Student: The target is a bacterial biotin/lipoyl-binding carrier protein, with this sequence: MPEEVKASITGVVFEVLAKPGDRVGAGDPILVLESMKMEIPVEAPRAGIVREVKAKEGETVQEGDTVALLE

The starting binder is an antibody Fv, numbered sequentially along each chain: VH: QVQLLQSGAELVRPGASVTLSCKASGYTFTDSTIHWVKQTPVRGLDWIGAFLPKIDLTASNQKVKGRAILTADKSSSTAYMELRSLTSEDSAVYYCTRLSDDGVNLVWGTGTTVTVSS VL: DVLMTQTPLSLPVSLGGQASISCRSSQSSQSKYLDNSLEWYLQKPGQSPKLLIYKISNRASGVPDRFSGSGSGTDFTLKISRVETEDLGVYYCFQIFHSLGTFGGGTKLEIK

Where is the site?

Tutor: It centers on target M36, K37, M38, E39 and I40, mostly a strand, with I9, F14, E34, E57 and E63 among the surrounding residues. Every structure and binding effect here is computed, and none of these antibodies has been made or assayed.

Student: The first round combines heavy-chain D31S, T33E and I55Y with light-chain I96N. What happens?

Tutor: The original residues respectively graze target M36 and rest against M38, I40 and K37. The variant ranks far lower, so the start remains the incumbent, our running best. No reliable pose emerges. Adding charge and polarity at nonpolar contacts may be responsible, but no single swap can be blamed.

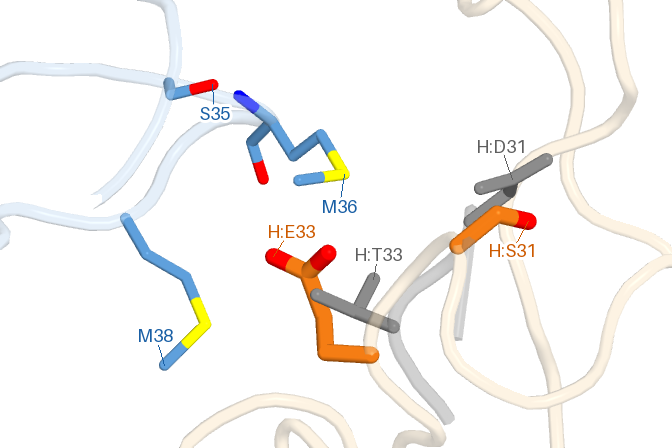
Heavy-chain T33E and D31S are laid onto the earlier pose near target S35, M36 and M38, with old side chains gray, new ones orange and target residues blue. Dashes in these pictures mark polar contacts in a single prediction; the text follows the consensus of the predictions, so the two can differ.

Student: What about heavy-chain L52I and L57I, in CDR-H2?

Tutor: The first leucine touches target M36, the second M38 and I40. The pair scores below the incumbent. Heavy-chain I52 shifts to target M38 and I40, while I57 only grazes I40, suggesting that branching nearer the backbone rearranges the packing.

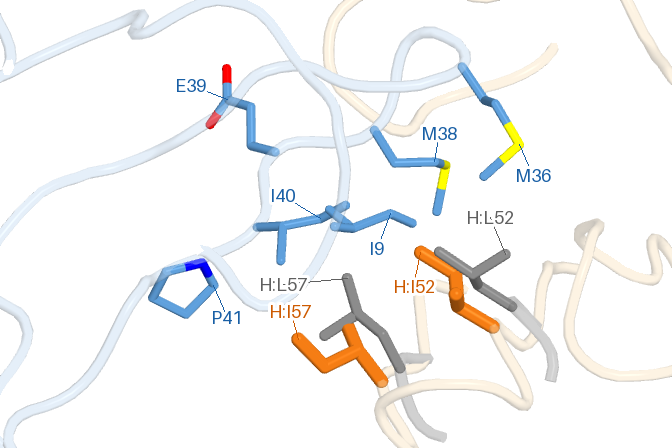
Heavy-chain L52I and L57I appear with target M36, M38 and I40.

Student: And heavy-chain T33L and G103L with light-chain D35G and S99N?

Tutor: Heavy-chain T33 touches target M38, and light-chain S99 hydrogen-bonds to the target's E39 backbone. This design ranks higher and becomes the incumbent. Heavy-chain L33 spans target M36 and M38, while light-chain N99 keeps the bond and adds packing against M38 and E39. Covering the methionines plausibly helps. The other two positions make no lasting contact before or after, though they may contribute.

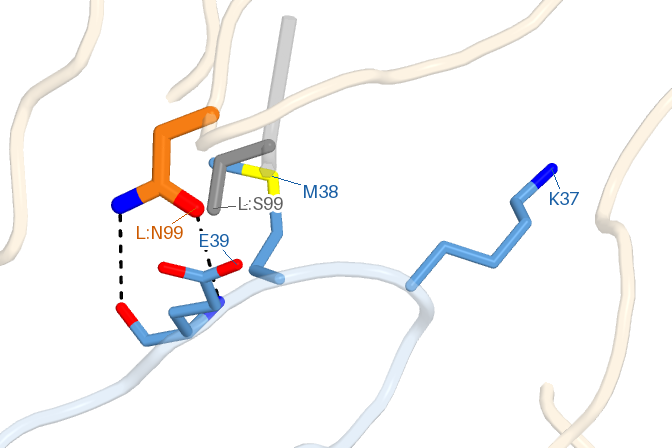
Light-chain S99N is shown with target K37, M38 and E39.

Student: How does light-chain L34G fare?

Tutor: This CDR-L1 leucine lies against target V12 and E34. Its removal is predicted to be tolerated, ranking about level, and is not kept. Glycine only brushes E34, but light-chain K32 gains a hydrogen bond to the target's F14 backbone, perhaps compensating.

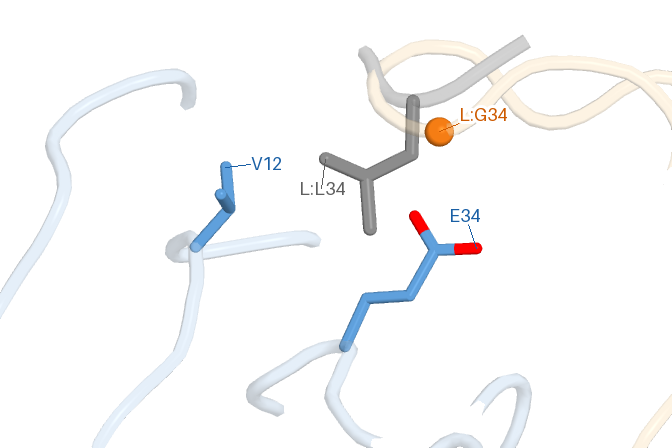
Light-chain L34G appears beside target V12 and E34.

Student: What about heavy-chain L57I alone?

Tutor: The leucine now touches just target I40. The variant scores about the same, and the incumbent stays. Isoleucine hardly reaches I40, so leucine's contact there may be worth little.

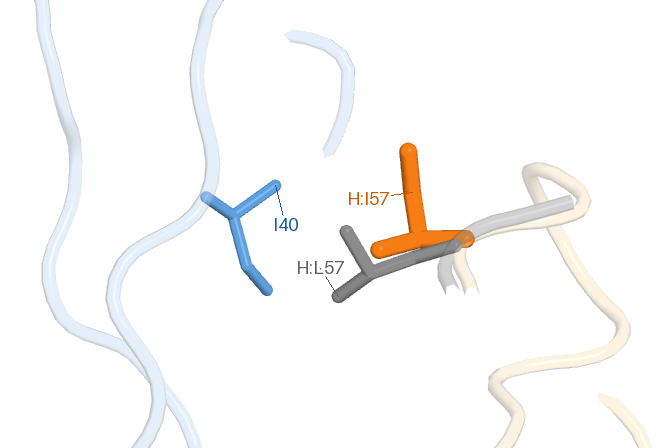
Heavy-chain L57I is drawn with target I40.

Student: And heavy-chain L33E with K54P?

Tutor: The leucine covers target M36 and M38, and the lysine forms a salt bridge with E63. These swaps are predicted to be damaging. Glutamate retains only M36, and proline touches target I9 with no salt bridge. Either loss could explain the drop.

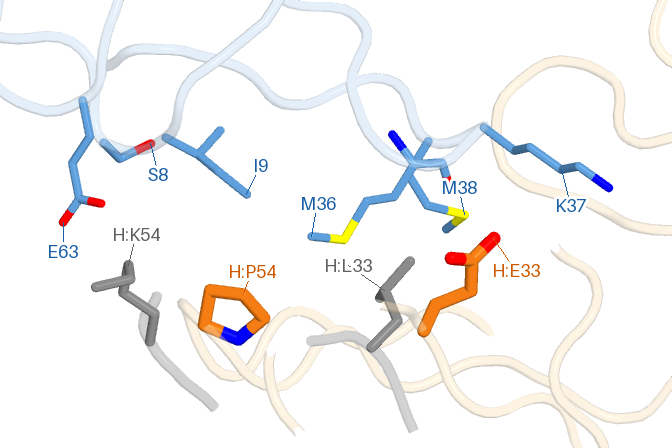
Heavy-chain K54P and L33E appear with target I9, M36, M38 and E63.

Student: What do light-chain S31K and Y33M do?

Tutor: The serine hydrogen-bonds to target E34; the tyrosine contacts V12, F14 and G58 and hydrogen-bonds to E57. The ranking hardly moves, so neither swap is kept. Methionine retains only F14, but lysine reaches the F14 backbone and pairs with E57, possibly offsetting the losses.

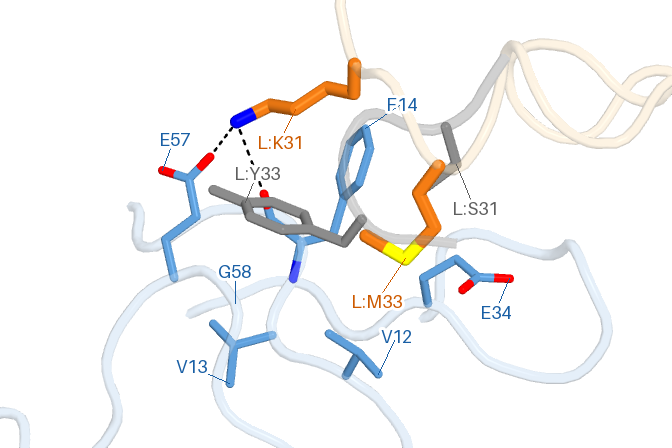
Light-chain Y33M and S31K are shown with target F14, E34 and E57.

Student: How about light-chain N99Y, in CDR-L3?

Tutor: The asparagine sits against target M38 and bonds to the E39 backbone. With tyrosine, the antibody is predicted to bind far more weakly. The ring touches both residues but loses the hydrogen bond, which packing apparently cannot replace.

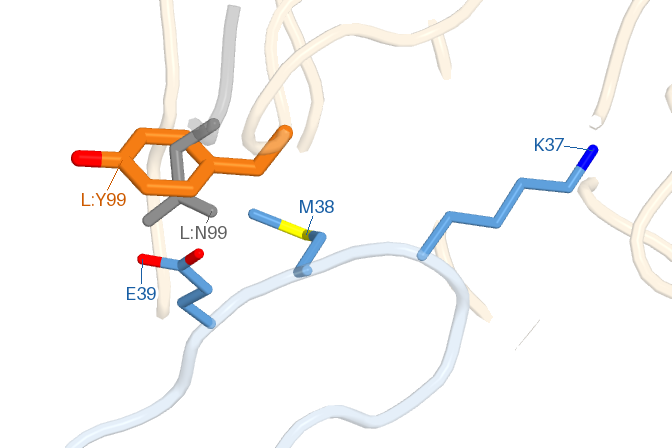
Light-chain N99Y appears with target K37, M38 and E39.

Student: And heavy-chain L57P with light-chain S31R?

Tutor: The leucine contacts target I40, and the serine bonds to E34. This round ranks lower. Arginine gains a salt bridge to E34, but proline loses hold of the target and may distort CDR-H2.

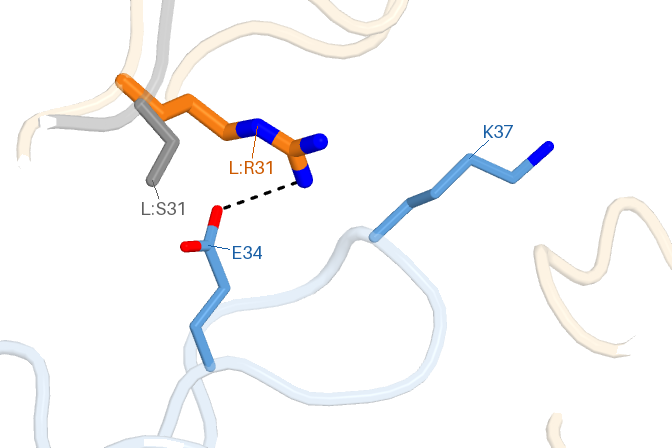
Light-chain S31R is drawn with target E34 and K37.

Student: What does light-chain N99V do?

Tutor: It replaces the same asparagine against target M38 and E39, and scores far below the incumbent. Valine keeps only M38. Its side chain cannot hydrogen-bond, which again implicates the backbone bond.

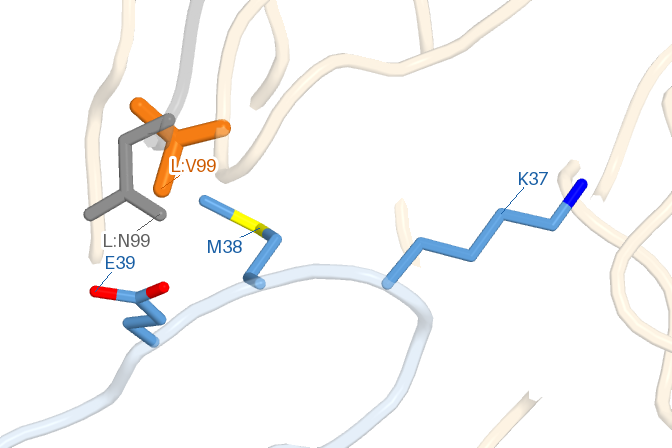
Light-chain N99V is shown beside target K37, M38 and E39.

Student: What about heavy-chain S100D and light-chain L100V?

Tutor: Neither original CDR3 residue holds a contact with the target. The pair is predicted to be advantageous and joins the incumbent. The new residues make no lasting contact either, but heavy-chain L99 now meets target M36, and heavy-chain L103 gains packing and a backbone hydrogen bond with target K37. The benefit may come indirectly, through loop positioning.

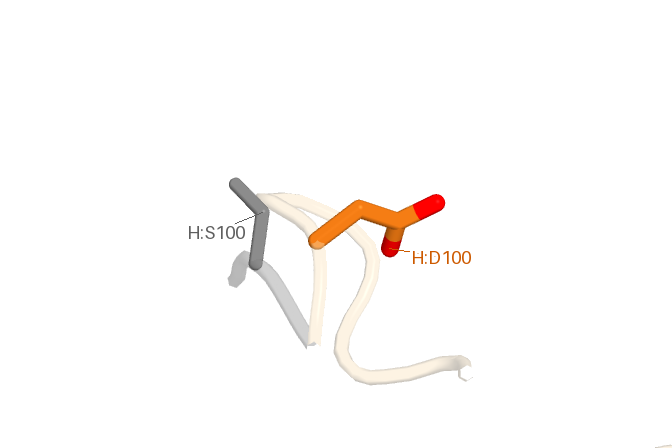
Heavy-chain S100D is shown with no target residue near enough to draw.

Student: And light-chain N99G?

Tutor: The asparagine still holds target M38 and the E39 backbone. Glycine is predicted to bind more weakly. It merely skims target K37 and M38, so losing both packing and the bond is the likely cost.

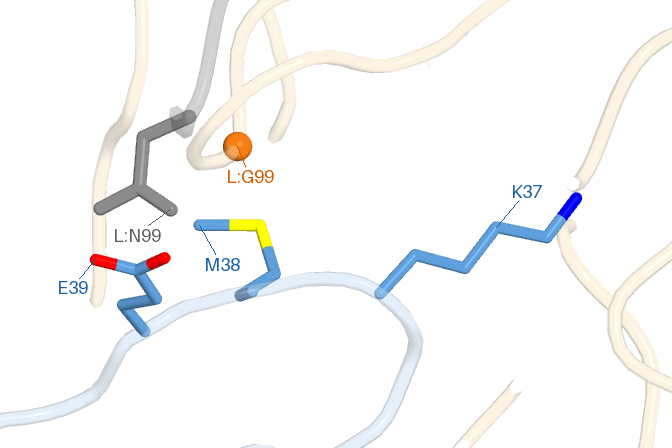
Light-chain N99G appears with target K37, M38 and E39.

Student: How does heavy-chain L52S fare with light-chain S31H, K32R and N99S?

Tutor: In order, the old residues contact target M36, E34, F14, and M38 with E39. The combination ranks much lower. The light-chain hydrogen bonds survive and histidine adds contacts, but the serines give up packing around M36 and M38, as arginine does at F14. Hydrogen bonds alone seem insufficient.

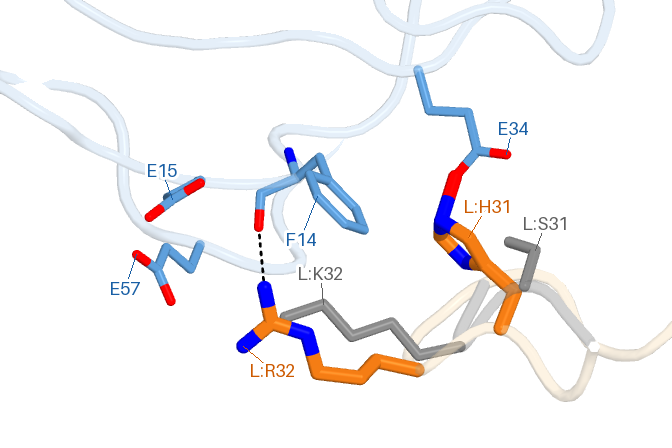
Light-chain K32R and S31H are drawn with target F14, E34 and E57.

Student: What about heavy-chain L33P, K54R, L57H and L99R?

Tutor: The leucines cover target M36, M38 and I40, and the lysine pairs with E63. The set is predicted to be severely damaging. The first three positions keep those partners, but heavy-chain R99 loses target M36, and heavy-chain L103 loses K37. A disturbed CDR-H3 is one possible cause.

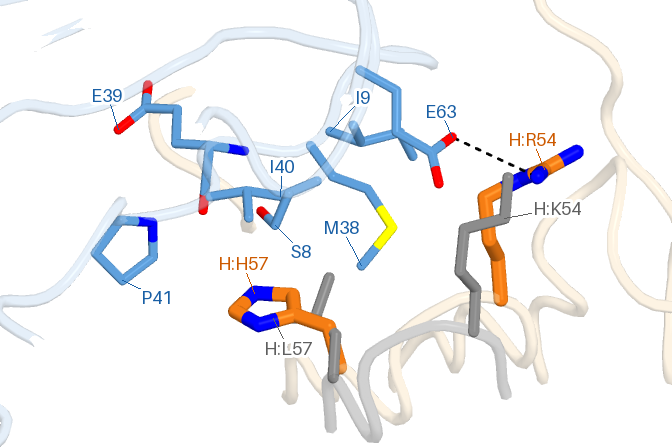
Heavy-chain K54R and L57H appear with target I9, M38, I40 and E63.

Student: And heavy-chain L57F?

Tutor: The leucine touches target I40. With phenylalanine the design is predicted to bind more tightly, and it becomes the incumbent. The ring spans target M38 and I40, and heavy-chain A59 also meets M38. A broader nonpolar face probably fits this patch better.

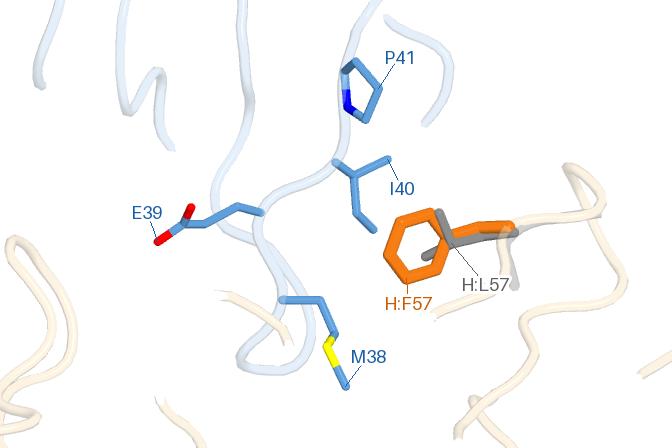
Heavy-chain L57F is shown with target M38 and I40.

Student: What do heavy-chain D31Y and F57M do?

Tutor: The aspartate grazes target M36, while the phenylalanine covers M38 and I40. The variant scores below the incumbent. Tyrosine hydrogen-bonds to target E63 and methionine keeps both partners, but neighboring contacts with S8 and M38 disappear, along with the backbone bond to K37. The phenylalanine may support the surrounding fit, though this round does not isolate it.

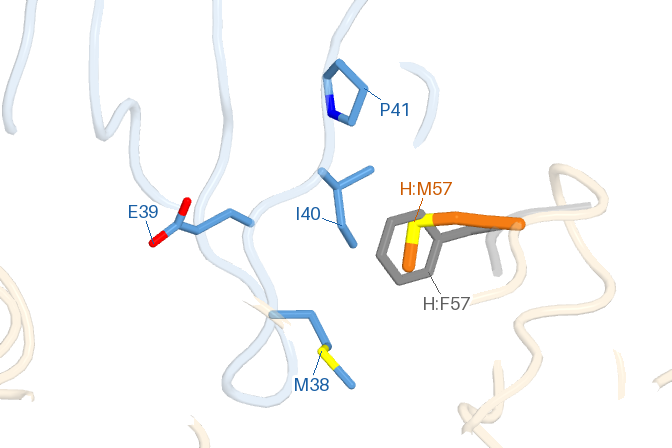
Heavy-chain F57M appears beside target M38 and I40.

Student: How about heavy-chain L33S and F57L with light-chain I96T and N99S?

Tutor: All four old residues touch target M38, each alongside a neighbor. The result ranks far lower. Both serines hydrogen-bond to the target backbone and threonine keeps target K37, but only the new leucine still contacts M38. Uncovering that methionine probably hurts.

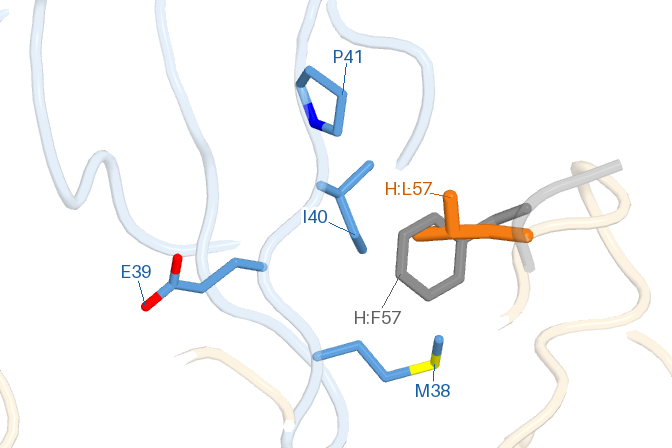
Heavy-chain F57L is drawn with target M38 and I40.

Student: Which design ranks highest overall?

Tutor: The one carrying heavy-chain T33L, L57F, S100D and G103L with light-chain D35G, S99N and L100V. It is predicted to bind far more tightly than the start: VH: QVQLLQSGAELVRPGASVTLSCKASGYTFTDSLIHWVKQTPVRGLDWIGAFLPKIDFTASNQKVKGRAILTADKSSSTAYMELRSLTSEDSAVYYCTRLDDDLVNLVWGTGTTVTVSS VL: DVLMTQTPLSLPVSLGGQASISCRSSQSSQSKYLGNSLEWYLQKPGQSPKLLIYKISNRASGVPDRFSGSGSGTDFTLKISRVETEDLGVYYCFQIFHNVGTFGGGTKLEIK

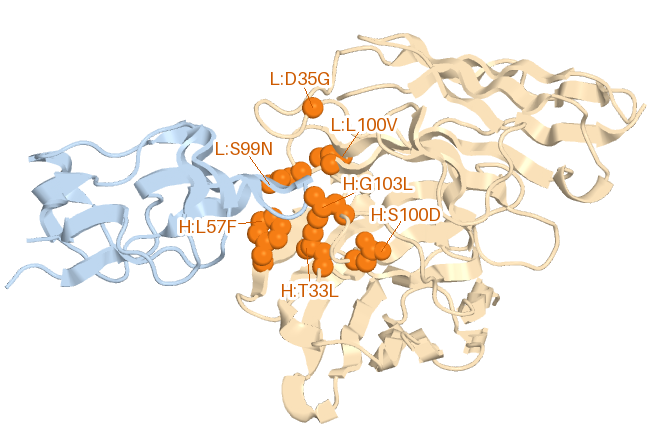
The whole final complex shows the target in pale blue, the binder in pale orange and the changed side chains as orange spheres.

Student: So what does this target want?

Tutor: The predictions favor nonpolar cover over target M36, M38 and I40, from heavy-chain L33, L52, F57 and L99 and light-chain I96. Of these, only the phenylalanine's advantage is isolated by a single swap. They strongly favor asparagine at light-chain 99, which combines packing with a hydrogen bond to the target's E39 backbone.

Around that core, the favored design pairs heavy-chain K54 with target E63, light-chain K32 with target E57, and light-chain E39 with target K37, which CDR-H3 also holds. Light-chain 31, 33 and 34 appear more forgiving.

The predictions disfavor tyrosine, valine or glycine at light-chain 99, along with combinations that put proline into these contact loops or replace the nonpolar residues around the methionines with charged or small polar ones.